# A nanobody against a Streptomyces DUF397 protein

The starting design was a nanobody modelled against a DUF397 domain-containing protein from Streptomyces. Every structure and binding effect described here was computed, not measured.

Target: MSTKRRLRKLVVDETAVYRWSVSHRHSTEGPCAEVLTLGRDGTTTRLVFLGGQGRFVPDGWLHSGCVAIGEASLNLHEPGVVRAFVDEAARRGLLGGPAEVDGWELFPAVAAARARDA

Starting nanobody: QVQLQESGGGLVQAGGSLRLSCAASGTDIGNYPMGWYRQAPGKQREWVAGITTSGTGTYADFVKGRFTISRDNAKNTVFLQMNSLKPEDTAVYYCNRLHFTDDDEELPWGKGTQVTVSS

Here is the predicted structure of the unmutated complex.
């Protein structure tokens, strides 16, 4: 039974507040995954970043929250990164939909948005 | 009741190809990462390939370039296309959800499908 993780708050505007956390799914023989959990109004959406094949996630004793493809890297613990994922998920109509979403599908758009704001 | 049924194995010559199927019933596997595992006699079961919910595959190092995992969520089914088969690929192949150590949401294992590669 998993211990419930402490959720952090992301304020988008006066009416849009998200709660979020980052967790690690460890595997000893297969790929690990990093998970960004987004919650609003009693619903949750998990953006799952399954490692392997050029998709980097932390291994079992590293919990940095860093996910990467090629030279692009995002730290899921950074509120600015979380905001960009919320914005992209909202734009795609994914929030309030499926409980788990492949986070790598959103990664390129988020990485591009973060690079433009740098 | 949840069941996983693997099929498509057989006897092939080295260099040959097989396409494995894994049909699930009693649960909807479409929203979870799935994987293929194999077990040769006297060895522990080992991970072969995994697939994200969006259909992107990842593979164990020994497989690189030879196998392709795919899924058809409408049919609740996962596939493994195996090309350039080698005698060391001889094993019983199983599908399941990808396993993680902290919360094992393993489905009941099927009987598997035997793959035998002759030299």

Numbering runs sequentially along each chain, not by an antibody scheme. The nanobody's CDR2 lay across the target's L50 to R55 stretch and reached its acidic D102 and E105. CDR3 sat against the target's R25 to A33 segment, while framework residue W47 rested on target E29, G30 and P31. All edits were in the nanobody, and each mutant was built on the best design up to that point, the working design.

## Y59N and T101Y

Y59 in CDR2 lay against target Q53, and T101 in CDR3 made a backbone hydrogen bond with target H26. With these edits, the models suggested, binding would probably be compromised.

N59 found no stable partner. Y101 left H26 for target R5, S23, V35 and R46, hydrogen-bonding to S23 and T37. Nanobody R97 gained a salt bridge to target E100, while nanobody F100 lost target C32. The new contacts apparently did not repay those surrendered.

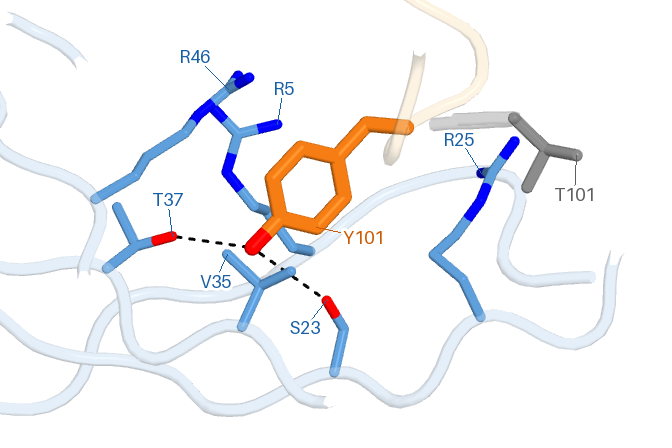
T101Y near target S23, V35, T37 and R46, with the old binder laid onto the new pose; in close-ups the old side chain is gray, the new one orange and target residues blue. Here and below, any dashes link polar atoms that lie close in one sampled model; the text goes by what most predictions agree on, which may be fewer bonds.

## N31L and T56K

N31 in CDR1 only grazed target E100, and T56 in CDR2 rested on target R55. The pair was predicted to stabilize the complex, and this mutant became the working design.

L31 remained peripheral. K56 kept R55, reached target W104 and formed salt bridges with target D102 and E105, while nanobody T58 picked up target P31. Lysine was the likelier contributor, since its long stem can pack while its charged tip meets carboxylates.

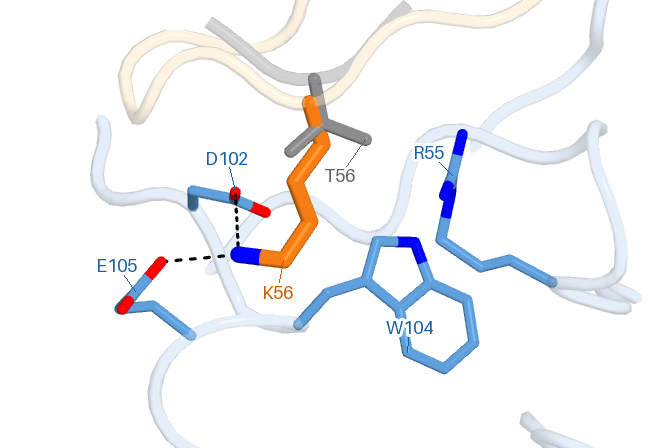
T56K with target R55, D102, W104 and E105.

## Y59F and F100I

Y59 contacted target Q53, while F100 in CDR3 lay among target R25, H26, S27, C32 and A33. The predicted call was sharply reduced binding.

No reliable pose emerged, so there were no new contacts to read. Either the missing tyrosine hydroxyl or the exchange of a flat ring for a branched side chain could have been responsible.

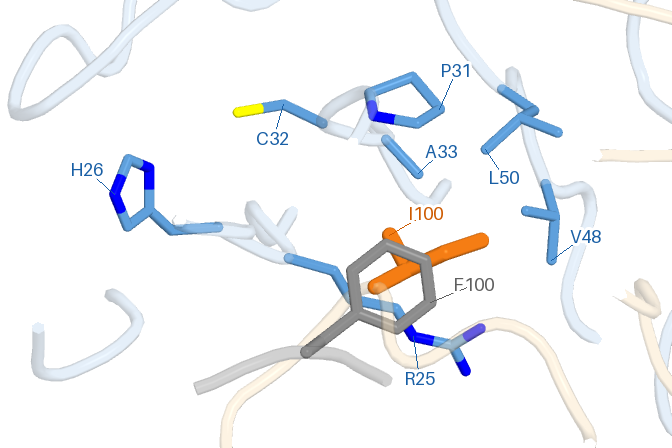
F100I laid onto the earlier design's pose, near target R25, H26, C32 and A33.

## L31R and K56T

L31 sat at the fringe of target E100, whereas K56 bridged target D102 and E105. This mutant was expected to bind less avidly than the working design.

R31 hardly engaged E100 despite its opposite charge, and T56 only brushed target R55, D102 and E105. Since asparagine, leucine and arginine had all been marginal at position 31, losing the lysine was the more plausible cause.

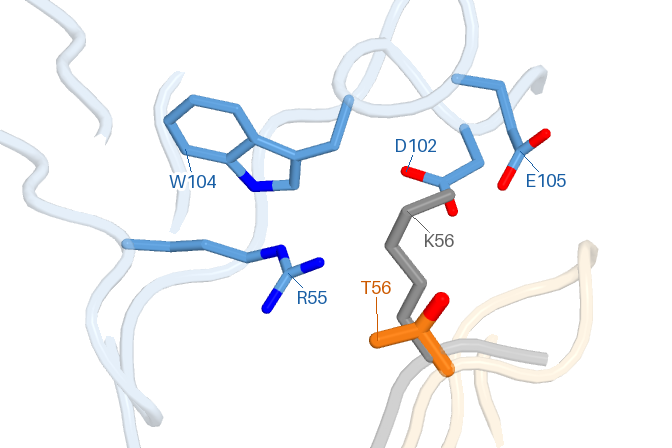
K56T with target R55, D102, W104 and E105.

## T53H and F100I

T53 in CDR2 hydrogen-bonded to the backbone of target D102, and F100 covered the patch around target R25. Predicted binding went down steeply.

The model could not place the nanobody with confidence. F100I had now appeared in two such mutants, which cast suspicion on it, but histidine could equally have disrupted the threonine's close approach to the backbone.

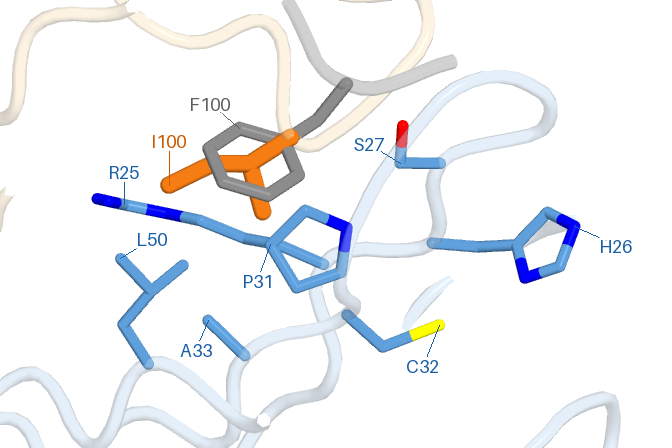
F100I laid onto the earlier design's pose, beside target R25, H26, S27 and L50.

## T101D and D102E

T101 paired backbone to backbone with target H26, and the nanobody's own D102 skimmed target H24. With both CDR3 edits, modelled binding would probably be severely compromised.

The pose was too uncertain to interpret. A backbone bond does not require threonine, so the old contacts offered no clear explanation.

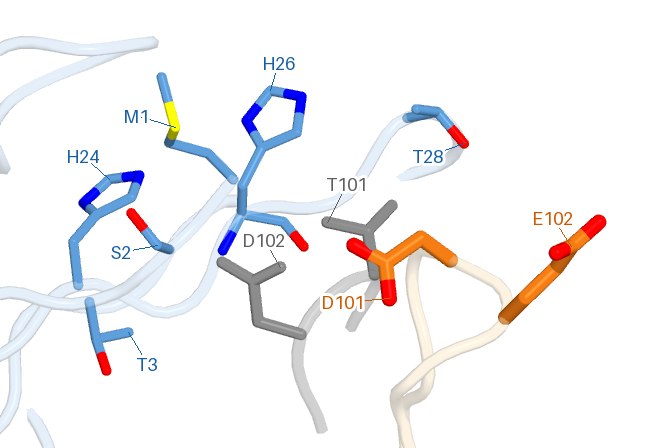
T101D and D102E laid onto the earlier design's pose, near target H24, H26 and T28.

## T52S and F100L

T52 in CDR2 touched target L50 and hydrogen-bonded to target D102, while F100 lay against target R25 to S27. The computed outcome was a strongly destabilized complex.

No dependable pose was found. Serine kept the hydroxyl but lacked the methyl that may have packed on L50, and leucine removed an aromatic face. Their effects could not be separated.

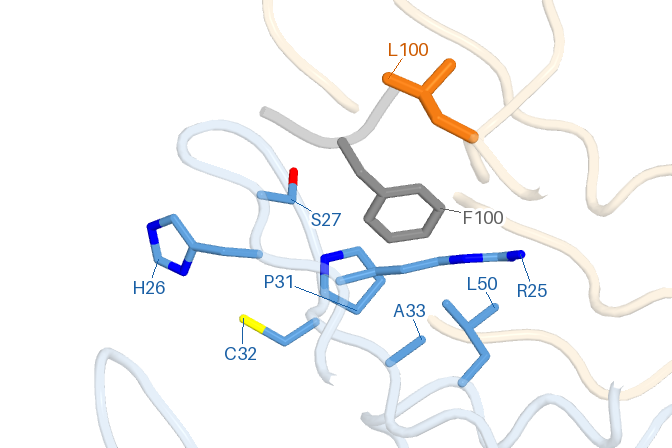
F100L laid onto the earlier design's pose, near target R25, H26, C32 and L50.

## S54N and Y59Q

S54 in CDR2 hydrogen-bonded to target D102 and E105, and Y59 leaned on target Q53. Here the prediction called for greatly reduced binding.

Again the placement was unresolved. Asparagine can donate hydrogen bonds, but perhaps not at the short reach of a serine. Every replacement of Y59 had now fared poorly, though always alongside another edit.

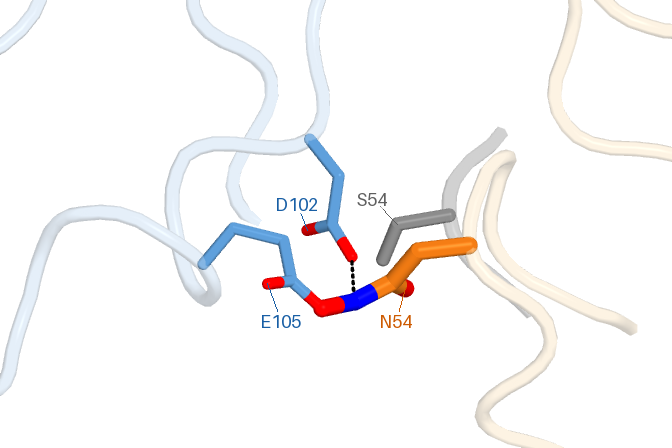
S54N with target D102 and E105.

## T52I

T52 sat between hydrophobic L50 and acidic D102 on the target. The isoleucine mutant was predicted to bind far less avidly than the working design.

It gave no trustworthy pose, and this time a single edit was responsible. Isoleucine retained threonine's branching but added bulk and removed the hydroxyl, suggesting that the site needed a small hydrogen-bond donor beside the carboxylate.

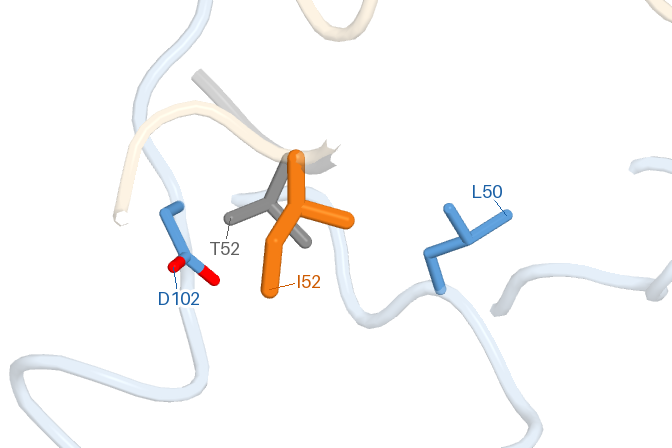
T52I with target L50 and D102.

## S54I and T101V

S54 engaged target D102 and E105, while T101 lay on target H26. Computed binding fell a long way.

The complex had no well-defined arrangement. Both edits removed a hydroxyl, and putting a hydrocarbon against the carboxylates at position 54 looked the costlier change, although neither was tested alone.

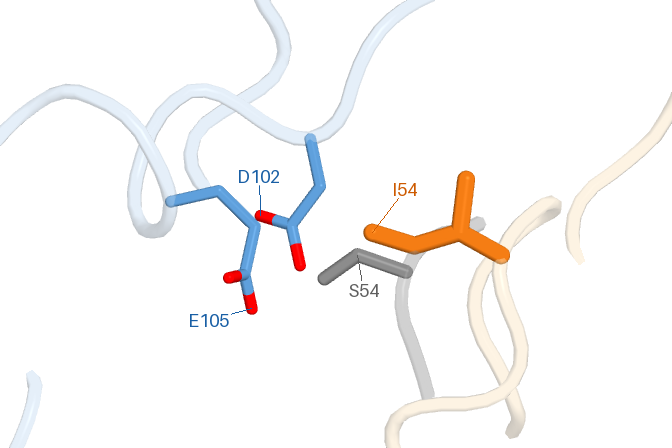
S54I with target D102 and E105.

## G57A

G57 in CDR2 hydrogen-bonded through its backbone to target R55. With alanine there, the prediction was that binding would be badly compromised.

One added methyl left the model without a convincing pose. Glycine may have allowed a backbone conformation unfavorable for alanine, or there may simply have been no room for a side chain.

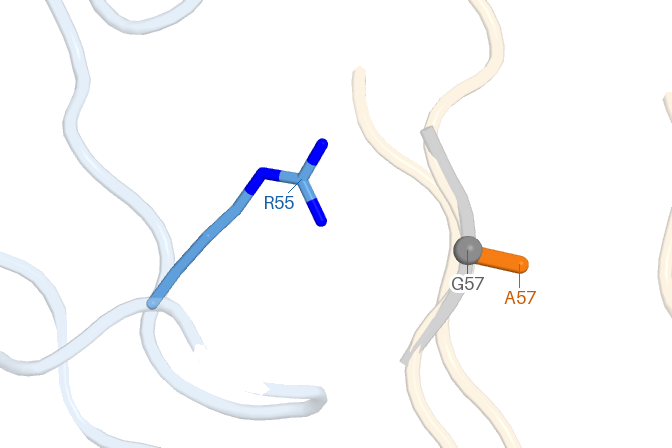
G57A with target R55.

## K56S and T58S

K56 paired with target D102 and E105. Nearby, T58 packed against target P31, L50 and G52 and hydrogen-bonded to the backbone of G51. Together the edits were predicted to destabilize the complex greatly.

S56 merely brushed target R55, and S58 kept only glancing contacts around P31 and G51. Shortening both side chains probably loosened CDR2 by removing charge pairing and packing at once.

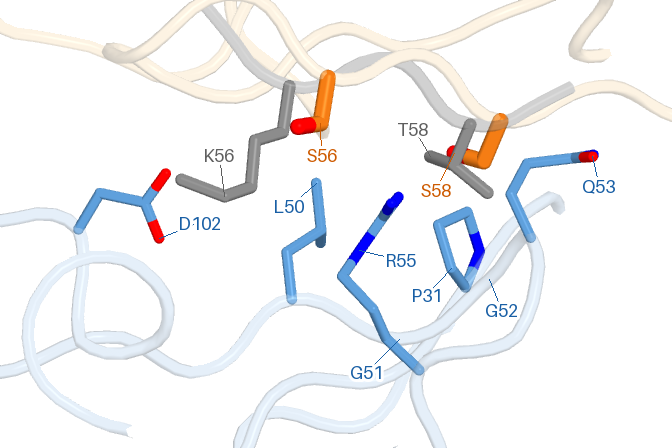
K56S and T58S with target P31, L50, G51, R55 and D102.

## S54R and D103E

S54 hydrogen-bonded to target D102 and E105, whereas D103 in CDR3 made little contact with target R25. The call from the models was much weaker binding.

No clear pose survived. Arginine offered a complementary charge, but like asparagine and isoleucine it was larger than serine. Limited space at position 54 would fit all three results, with the caveat that each had a companion edit.

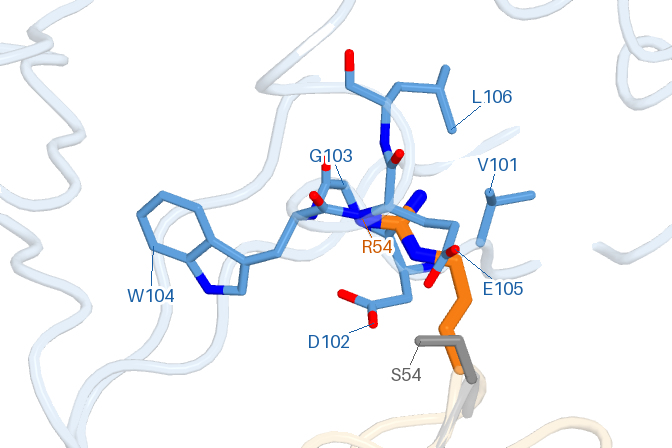
S54R laid onto the earlier design's pose, near target D102, W104 and E105.

## T58S and H99Q

T58 sat against target P31 and L50 to G52, and H99 in CDR3 made a backbone hydrogen bond to target S27. This mutant was expected to bind much less avidly than the working design.

Its position on the target was uncertain. T58S had again accompanied a large predicted loss, consistent with a packing role for threonine's methyl, though H99Q could have contributed.

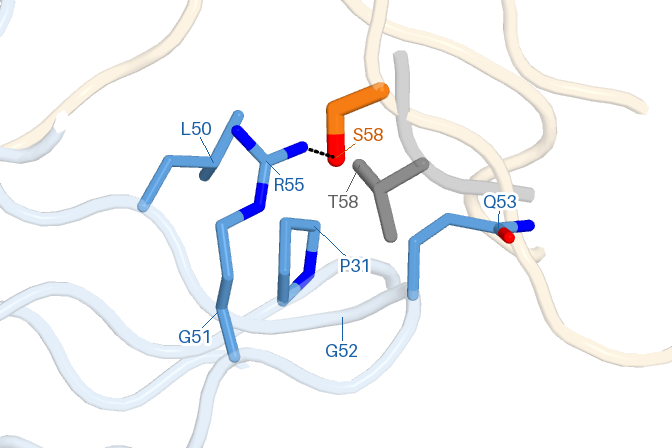
T58S with target P31, L50, G51 and G52.

## P33V

P33 in CDR1 made only passing contact with target E100. Predicted binding went up substantially, and this mutant became the working design.

V33 formed a backbone hydrogen bond to E100. Proline has no amide hydrogen to donate, so replacing it plausibly let CDR1 settle onto this target loop. Nanobody L31 now packed on target A99 and paired with the backbone of E100, to which nanobody T53 also hydrogen-bonded. Elsewhere, nanobody T58 lost target G52, L98 lost target L50, and H99 released target S27.

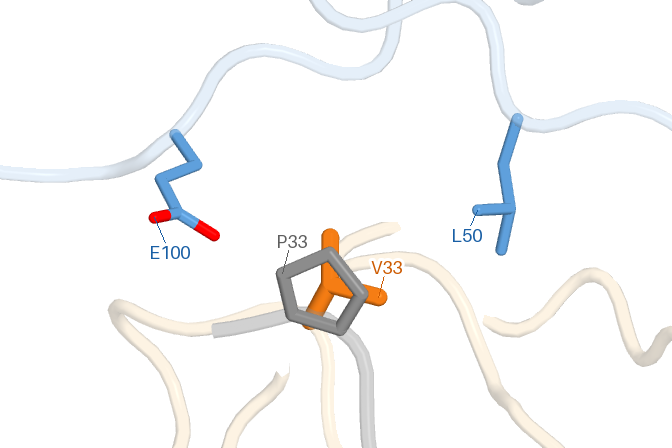
P33V with target L50 and E100.

## H99P and F100L

H99 now made its backbone hydrogen bond to target R25, and F100 lay among target R25, A33, V35, V48, L50 and E100. With both edits, modelled binding would probably be improved, and they were carried forward.

P99 kept the bond to R25, and L100 packed more narrowly on target V48 and E100. Nanobody Y32 gained target E100, and L98 gained target R25. Proline may have stiffened CDR3 in a useful shape, but neither edit was isolated. F100L had earlier accompanied a large predicted loss, so its effect may have depended on its partner edit or on the interface shifting after P33V.

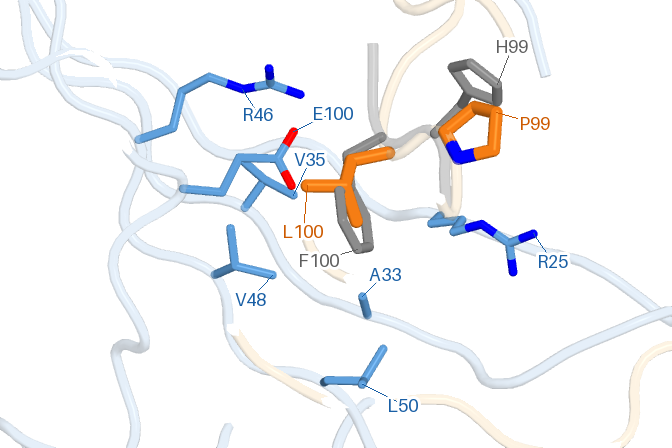
H99P and F100L with target R25, V48, L50 and E100.

## The resulting design

The best design overall carried N31L, P33V, T56K, H99P and F100L. It had a confidently modelled interface and was predicted to bind far better than the start.

Final nanobody: QVQLQESGGGLVQAGGSLRLSCAASGTDIGLYVMGWYRQAPGKQREWVAGITTSGKGTYADFVKGRFTISRDNAKNTVFLQMNSLKPEDTAVYYCNRLPLTDDDEELPWGKGTQVTVSS

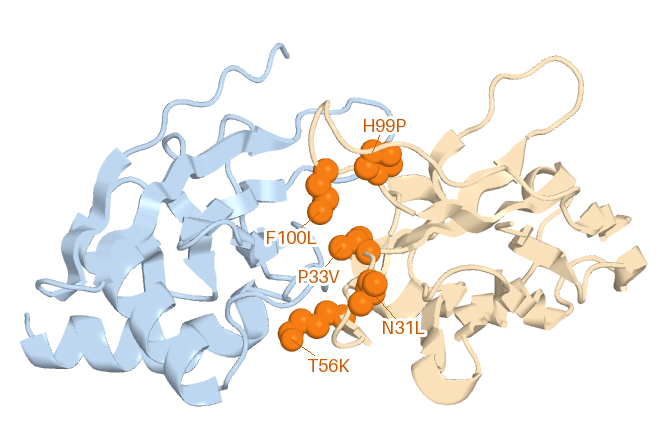
The whole final complex, with the target pale blue, the nanobody pale orange and side chains that differ from the start as orange spheres.

## What the target wanted

The predictions favored a closely fitted CDR2. Small hydroxyl-bearing residues at nanobody positions 52 and 54 met target D102 and its surroundings, while lysine at 56 reached D102, E105 and W104. Glycine suited position 57 beside target R55. Threonines at 53 and 58 bonded to the target backbone, and aromatic W47 and Y59 rested on target E29 to P31 and on Q53, respectively.

In CDR1, they favored a residue at 33 able to donate a backbone hydrogen bond to target E100, with valine also packing on target L50 and leucine at 31 covering target P98 and A99. In CDR3, proline at 99 and leucine at 100 suited the final pose together, beside target R25 and V48. Nanobody R97 and D104 formed salt bridges with target E100 and R46, respectively, though each also lay near a like charge.

The clearest things to avoid, on these predictions, were proline at 33, isoleucine at 52 and even a methyl at 57. Paired edits also argued, less firmly, against enlarging S54, shortening K56 or T58, replacing Y59 or T101, and putting isoleucine at 100.